The starting design is a 70-residue minibinder with several β-strands, and its target is a bacterial PIN domain-containing protein. How it sits on that target is uncertain, since modelling finds no reliable placement for it.

Target sequence: MSKTLALDTNILVRAVLGDKVSNLLEKYNNNCQFLTPNNCYQELERHLPQILQKRKFQSDISSQAIADLAKIVIPITEEDYLQYKNEAQRRIKVRDPNDWEVVALAMHFDCPIWTEDKDFFGIGIATWNSQNVEIYLMQ

Starting binder: MELEEYIVELPGGRKAEIYAKENELLYFFLDKNGELEDVLYQRVESNDPSEIEKDYKKVLKEYVEKVESQ

Co-folded model of the target and the binder:
Amino acid sequence: MSKTLALDTNILVRAVLGDKVSNLLEKYNNNCQFLTPNNCYQELERHLPQILQKRKFQSDISSQAIADLAKIVIPITEEDYLQYKNEAQRRIKVRDPNDWEVVALAMHFDCPIWTEDKDFFGIGIATWNSQNVEIYLMQ
Amino acid sequence: MELEEYIVELPGGRKAEIYAKENELLYFFLDKNGELEDVLYQRVESNDPSEIEKDYKKVLKEYVEKVESQ
């Protein structure tokens, strides 16, 4: 039985820049379906390379790392979850107007959200942070 | 829009390096040895510097409370 999990942009950033998230993704990739709104990758590609260059990451790997991540965390187009936009927006209190997309995606696929963001608390969809997500993934 | 950098010292020798562009903040949390401990990505409503400062100070306070409770 394959598990499905929706990831927000913050988790994608952690996958590219750190080890813990990328290790979990690789460990469970064969048994889990990892999804994210396509816009989350657009956000990564728009700004991350400039930030990495300023922070003196000498590697030119940011676009390749993002491309490799997209093979594991699958971008889902807005058309697939757009029908849930109004309800997702109603549930999420907006500090970030684009958070509705991961909520709507999770509603469409009837799956939990992997996030570190407390704004997802209490929206009626299960959330897992990186410290505890392996509990879900192992089930 | 230009990338702004904020460097904030935290308790226990920790440090936060915060990069702001337009309405987006990227946080690099460093331990006392300068090693990367955590990252956080945040979209914010305003790119005005005084509002940006309010936003990241809240995040930094929450981060400090988290690491001190461990």
């Amino acid at each position: 039985m394959s598990k499905t999990l929706a990831l927000d942009t913050n988790i994608l950033v952690r996958a590219v820049l750190g080890d813990k998230v990328s290790n979990l993704l690789e460990k469970y990739n064969n048994n889990c379906q990892f999804l994210t709104p396509n816009n989350c990758y657009q956000e990564l590609e728009r700004h991350l390379p400039q930030i990495l260059q300023k922070r003196k990451f000498q590697s030119d790997i940011s676009s390749q790392a993002i491309a490799d991540l997209a093979k594991i965390v699958i971008p889902i187009t807005e058309e697939d979850y757009l029908q849930y936009k109004n309800e997702a927006q109603r549930r999420i209190k907006v500090r970030d107007p684009n958070d509705w997309e991961v909520v709507a995606l999770a509603m469409h696929f009837d799956c939990p959200i992997w996030t570190e963001d407390k704004d997802f608390f209490g929206i009626g969809i299960a959330t897992w942070n990186s410290q505890n997500v392996e509990i879900y993934l192992m089930q | 829009m230009e990338l702004e950098e904020y460097i904030v010292e935290l308790p226990g020798g920790r440090k936060a390096e915060i990069y702001a562009k337009e309405n987006e903040l990227l946080y690099f949390f460093l331990d006392k040895n300068g090693e990367l401990e955590d990252v956080l990505y945040q979209r914010v409503e305003s790119n005005d510097p005084s509002e940006i400062e309010k936003d990241y100070k809240k995040v930094l306070k929450e981060y400090v409370e988290k690491v001190e409770s461990q």

All the structures and changes in binding described here come from computation rather than experiment. Each candidate makes substitutions in the reference, meaning the best binder so far, and is compared with it. The starting design is the first reference.

## Candidate 1: Y41W

Is Y41W affinity-enhancing, affinity-reducing or affinity-neutral?

Prediction: Affinity-neutral. Tryptophan puts a larger aromatic group on the binder's fourth strand, but neither version has a dependable placement from which to read contacts.

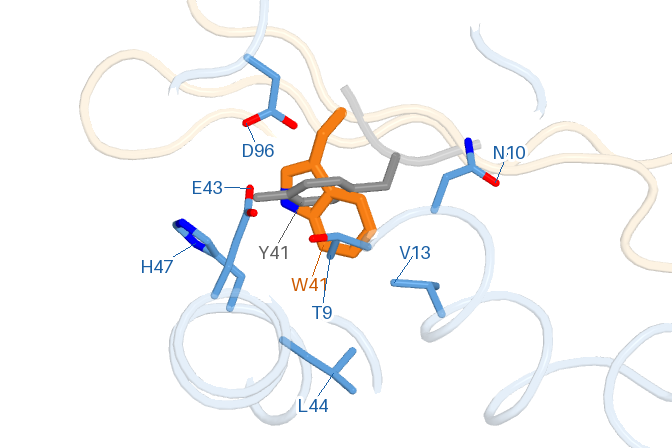
Y41W, with the old side chain in gray, the new one in orange, and target residues including V13, E43 and H47 in blue. Dashes in these pictures mark polar contacts in a single prediction; a bond that most other predictions lack is treated as absent in the text.

## Candidate 2: L3V+Y41M+R43Y

Should L3V+Y41M+R43Y be avoided?

Prediction: Yes, binding drops. A loop leucine shortens, while the fourth strand trades a ring for a flexible chain and a positive charge for a ring. The pose stays uncertain, and no single substitution can be blamed.

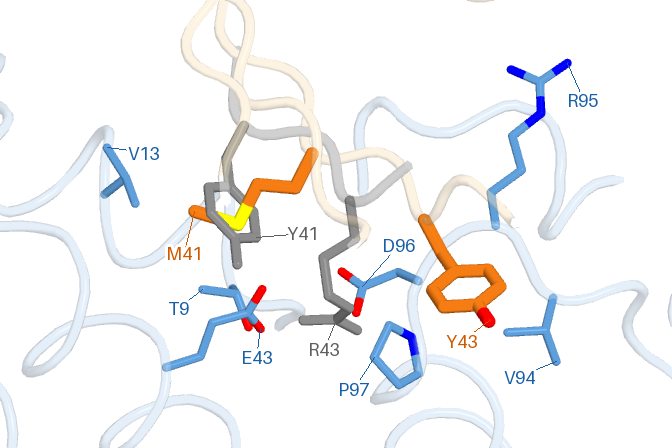
Y41M and R43Y, shown with target V13, E43, D96 and P97.

## Candidate 3: R43Y

With R43Y alone, does the binder become less sticky toward the target?

Prediction: No, about equally sticky. There is still no reliable pose, but the result suggests that the previous loss involved at least one of the other substitutions.

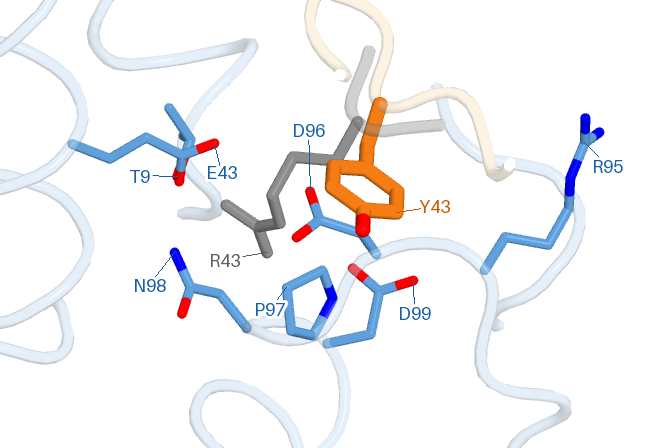
R43Y, shown with target E43, D96 and P97.

## Candidate 4: D38Q+R43N

Does D38Q+R43N enhance affinity, reduce it or leave it unchanged?

Prediction: It reduces affinity. Two charged side chains on the fourth strand become neutral amides. With the binder's placement unresolved, contacts cannot explain the loss.

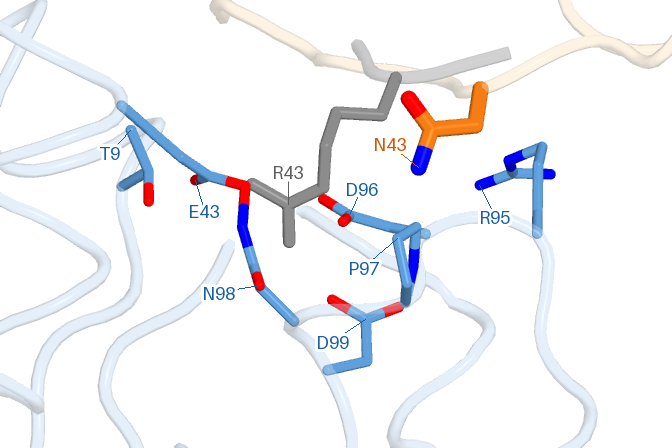
R43N, shown with target T9, E43 and D96.

## Candidate 5: D38E+R43N

Is D38E+R43N one to avoid?

Prediction: Yes, binding weakens. Keeping the negative charge at binder position 38 does not rescue the pair. The shared R43N is a suspect, though it is not tested alone and the pose remains unsettled.

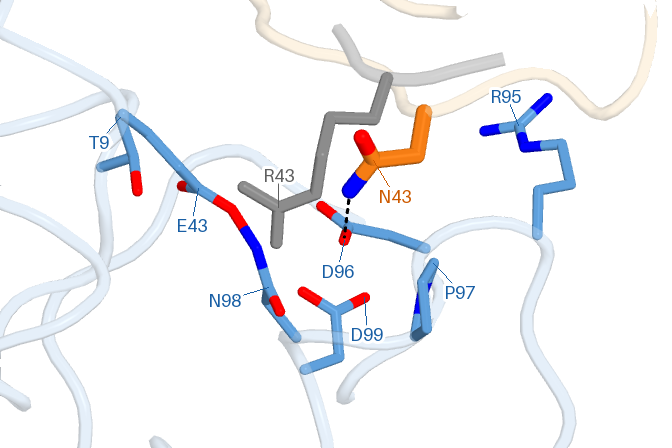
R43N, shown with target E43, D96 and D99.

## Candidate 6: L36I+Y41R

Does L36I+Y41R make the binder less sticky?

Prediction: Yes, less sticky. A loop leucine becomes its isomer, and a strand aromatic becomes positively charged. Losing the ring may matter, as in candidate 2, but there are no trustworthy contacts to confirm it.

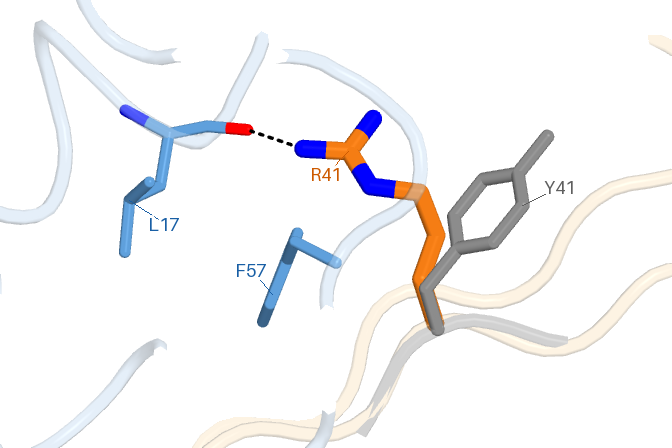
Y41R with target L17 and F57, the old binder overlaid on the new pose.

## Candidate 7: K21Y

How does K21Y affect affinity?

Prediction: It is affinity-neutral. Exchanging a charge for a ring on the second strand leaves the placement uncertain. The starting design remains the reference.

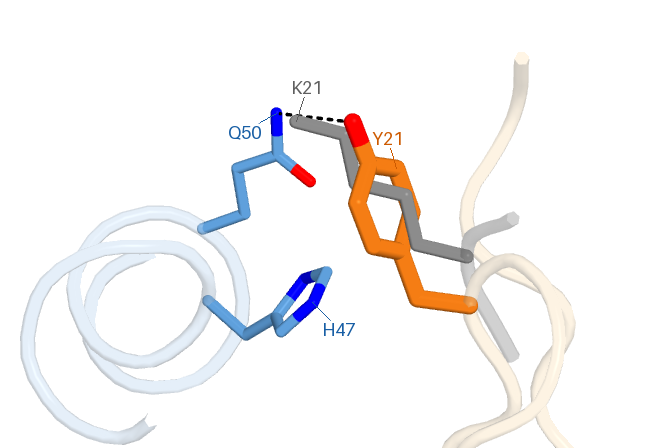
K21Y, shown with target H47 and Q50.

## Candidate 8: L3V+E24V

Should L3V+E24V be avoided?

Prediction: No, it boosts binding greatly. The binder now takes a definite pose. Its loop residue V3 rests against target Q50, I51 and K54, with a backbone hydrogen bond to K54, while V24 on the third strand meets target H47.

Compact, nonpolar valines plausibly suit this helix face, although the credit cannot be divided between them. Both carry forward into the new reference.

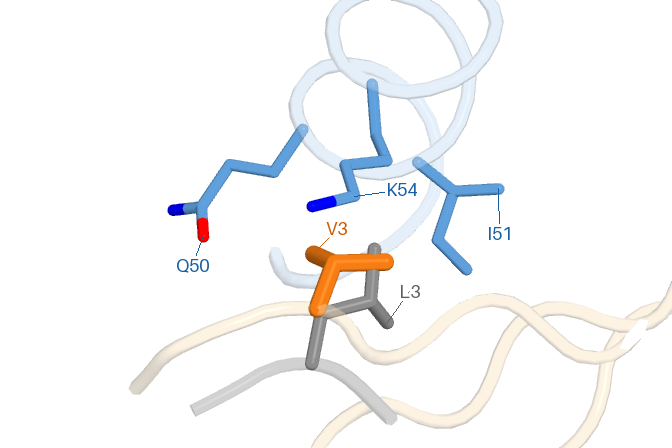
L3V, shown with target Q50, I51 and K54.

## Candidate 9: D38Y+L40N+R43L

With D38Y+L40N+R43L, does the binder lose stickiness?

Prediction: Yes, it is far less sticky. In the reference, D38 forms a salt bridge with target R14, and R43 pairs with target E43, D96 and D99. Their replacements still touch the target but cannot pair charges.

N40 hydrogen-bonds to target N10, which leucine only grazed, yet binder V39 loses its packing and backbone bond to target R14. The losses along this strand probably outweigh that gain.

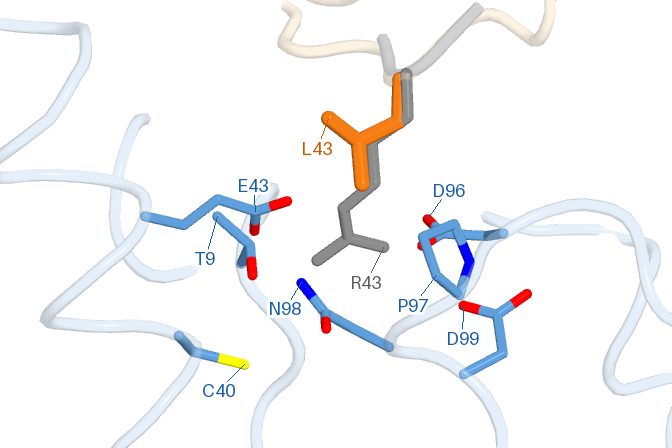
R43L, shown with target E43, D96, P97 and D99.

## Candidate 10: L26M+Y41I+R43E

Is L26M+Y41I+R43E enhancing, reducing or neutral for affinity?

Prediction: Strongly affinity-reducing. The binder no longer has a reliable pose. In the reference, L26 touches target I51, Y41 lies against target T9, N10, V13 and E43, and R43 faces an acidic patch. Glutamate could be repelled by that patch, though the other substitutions may contribute.

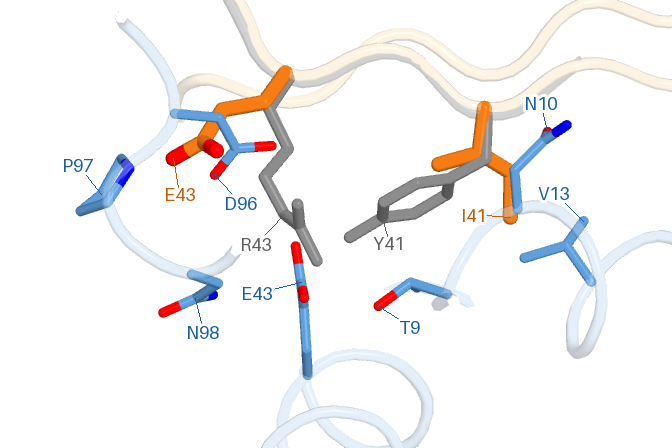
Y41I and R43E overlaid on the earlier pose, with target V13, E43 and D96.

## Candidate 11: Y19R

Is Y19R best avoided?

Prediction: Yes, binding drops sharply. On the second strand, Y19 lies against target I51, K54 and R55. Arginine adds hydrogen bonds to the target backbone at I51 and Q53, but gives up K54 and brings its positive charge close to R55. Binder V3 also stops packing against target Q50 and K54. Repulsion and disturbed packing are likely causes.

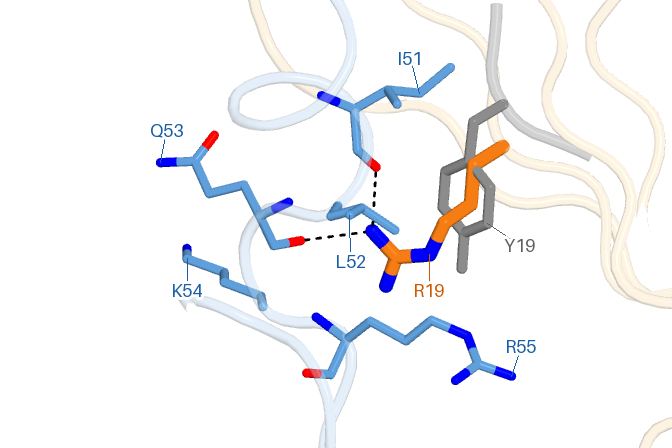
Y19R, shown with target I51, Q53, K54 and R55.

## Candidate 12: Y41W+R43Y+E45Q

Does Y41W+R43Y+E45Q leave the binder less sticky?

Prediction: No, it becomes stickier. W41 keeps the backbone hydrogen bond to target N10, loses tyrosine's bond to target E43, and reaches L44 and H47 on the same helix. Y43 gives up arginine's salt bridges, instead hydrogen-bonding to target E43 and lying against D96 and P97. In the adjoining loop, Q45 loses glutamate's salt bridge to target R95.

Broader packing, including a new contact from binder V39 to target V13, may repay the lost charge pairs. Y41W and R43Y were each neutral in the starting design, so their value may depend on context. All three substitutions join the reference.

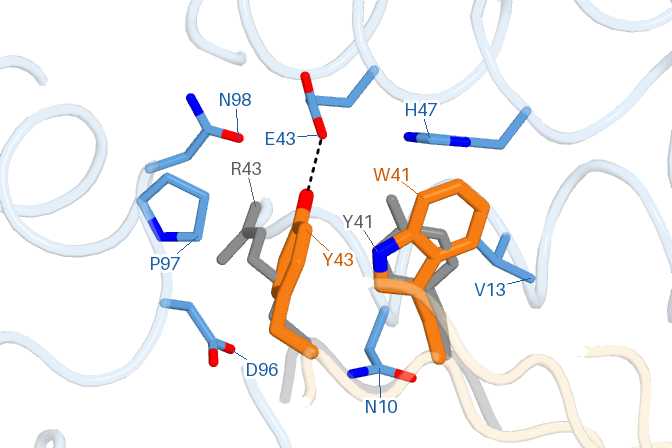
Y41W and R43Y, shown with target V13, E43, H47 and P97.

## Candidate 13: W41N

Does W41N raise affinity, lower it or do neither?

Prediction: It lowers affinity greatly. Asparagine hydrogen-bonds to target N10 and still touches V13, but loses tryptophan's contacts with T9, E43, L44 and H47. This part of the target appears to reward broad coverage more than added polar bonds.

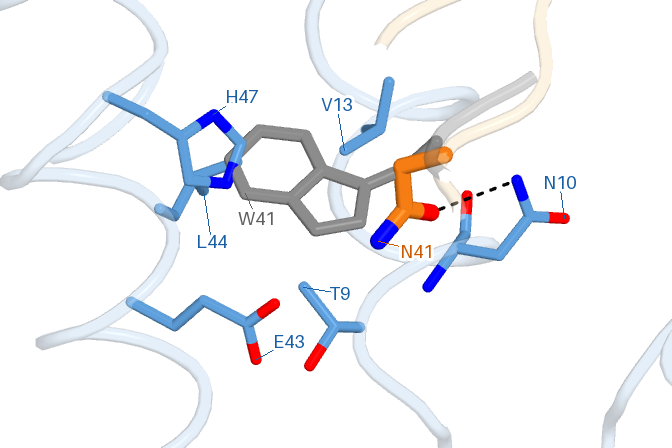
W41N, shown with target N10, V13, L44 and H47.

## Candidate 14: K21S

Should K21S be avoided?

Prediction: No, it boosts binding. K21 hydrogen-bonds to the backbone of target R46, but holds its charge near that positive arginine. Serine removes the charge, keeps contact with target H47 and I51, and adds a backbone hydrogen bond to H47. Binder M1 also settles against target R46.

Less repulsion and a closer fit could explain the gain. K21Y removed the charge without benefit, but it was bulkier and in a binder with no settled pose. K21S joins the reference.

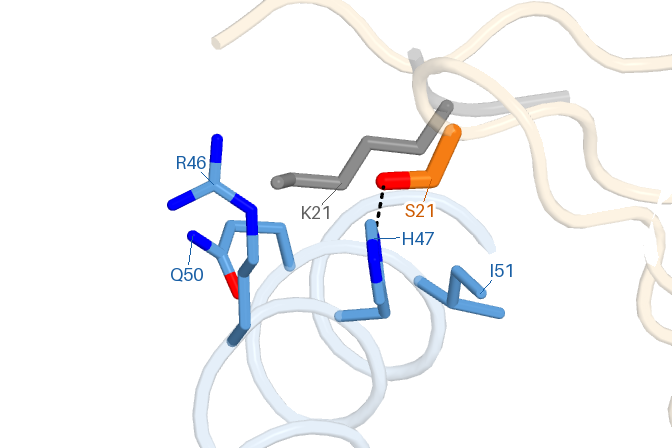
K21S, shown with target R46, H47 and I51.

## Candidate 15: L26F

With L26F, does the binder become less sticky?

Prediction: Yes, less sticky. The third-strand leucine touches target I51, while phenylalanine also reaches V13, L17 and L48. These added contacts do not explain the loss, though the ring may crowd the interface.

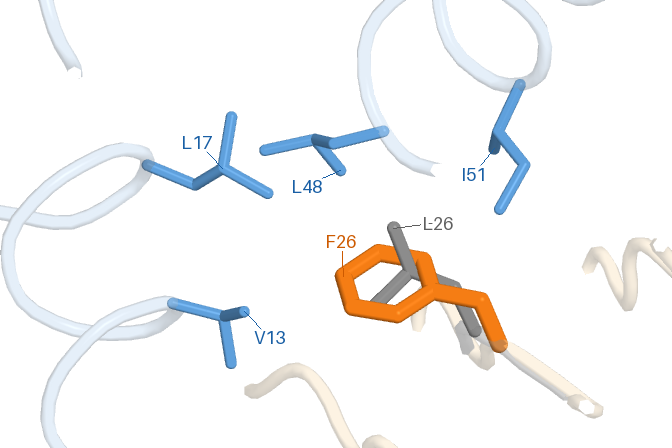
L26F, shown with target V13, L17, L48 and I51.

## Candidate 16: Y19L+W41Y

What does Y19L+W41Y do to affinity?

Prediction: It is strongly affinity-reducing. L19 touches the same target residues as tyrosine, with a smaller side chain. Y41 regains its hydrogen bond to target E43 but no longer reaches L44 or H47, and binder S21 loses its packing and backbone bond to that histidine. Reduced aromatic surface at either position could be responsible.

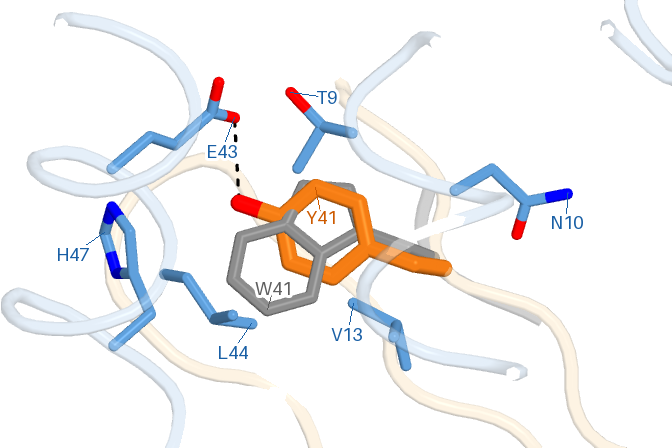
W41Y, shown with target E43, L44 and H47.

## Candidate 17: L26Y+L30Q

Is L26Y+L30Q a pair to avoid?

Prediction: Yes, binding falls steeply. The binder shifts, with Y26 hydrogen-bonding to target H47 and touching Q50 as well as I51. Binder position 30 only brushes target R55 either way.

Binder E5 gains a salt bridge to target K54, but M1 leaves target R46 and V3 leaves target Q50 and I51. Given L26F, the ring is the likelier cause.

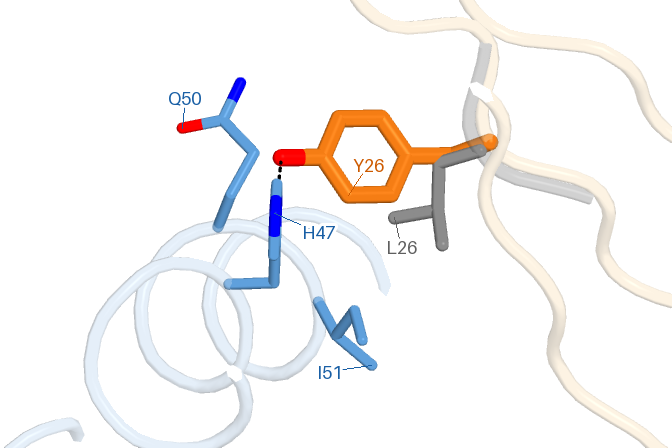
L26Y with target H47, Q50 and I51, the old binder overlaid on the new pose.

## Candidate 18: S21H

Does S21H cost the binder any stickiness?

Prediction: No, it is about equally sticky. Histidine hydrogen-bonds to target H47 and Q50, perhaps offsetting the loss of serine's backbone bond and of binder M1's contact with target R46. Small size seems optional here. The reference keeps S21.

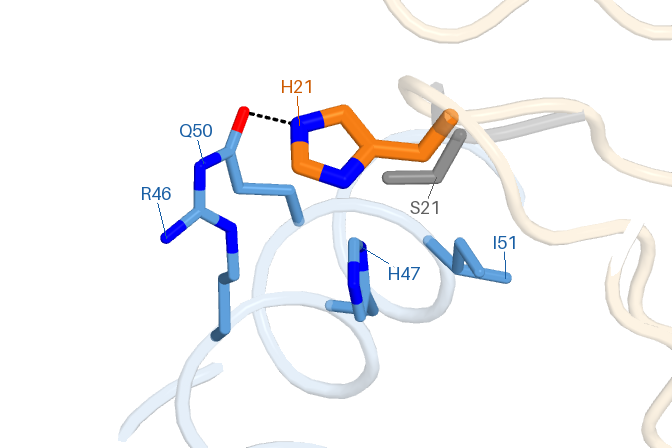
S21H, shown with target R46, H47 and Q50.

## Candidate 19: Y19E

Is Y19E affinity-enhancing, affinity-reducing or affinity-neutral?

Prediction: Affinity-reducing. Both E19 and binder E5 gain salt bridges to target R55, but position 19 no longer lies against target K54. Since either charge fares worse than tyrosine, the ring's packing seems more valuable than charge pairing.

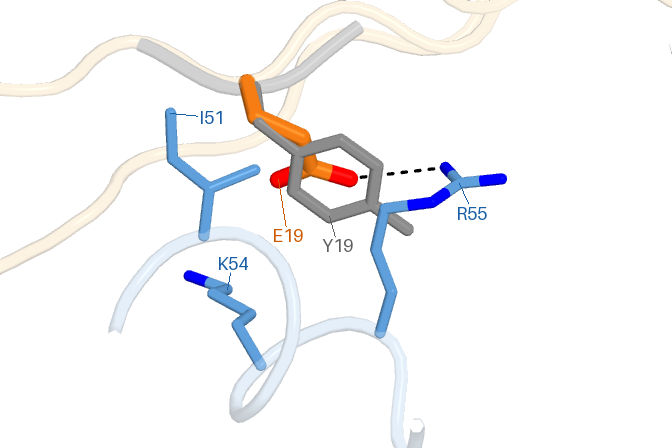
Y19E, shown with target I51, K54 and R55.

## What this target wants

The best design is candidate 14, which carries L3V+K21S+E24V+Y41W+R43Y+E45Q. It has a confidently modelled interface and is predicted to bind far better than the start.

Final binder: MEVEEYIVELPGGRKAEIYASENVLLYFFLDKNGELEDVLWQYVQSNDPSEIEKDYKKVLKEYVEKVESQ

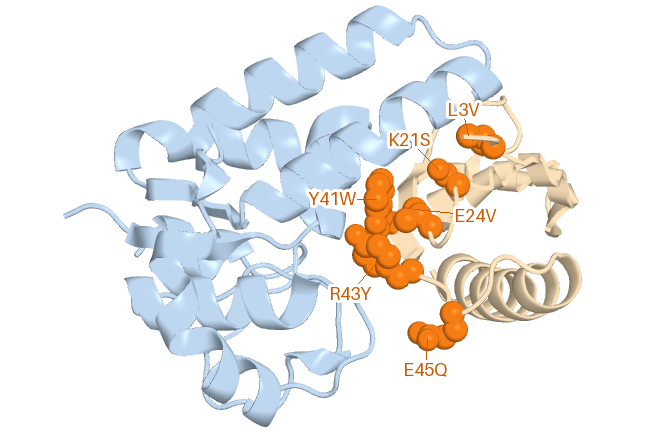
The final complex, with the target in pale blue, the binder in pale orange, and side chains that differ from the start as orange spheres.

The predictions favor two aromatic anchors on the binder: tryptophan at 41, spanning target T9, V13, E43, L44 and H47, and tyrosine at 19, against target I51, K54 and R55. Around target H47 and I51, they favor an uncharged polar residue at binder position 21, either serine or histidine, along with leucine at 26 and the jointly introduced valines at 3 and 24.

The modelled fourth strand adds backbone hydrogen bonds from V39 and W41 to target R14 and N10, and a salt bridge from D38 to target R14. Binder position 43 accepts arginine or tyrosine, both able to make polar contact with target E43.

The predictions argue against a charge at binder position 19, lysine at 21, a ring at 26 and a small polar residue at 41. Asparagine, leucine and glutamate at 43 also look unpromising, though each appears only alongside other substitutions.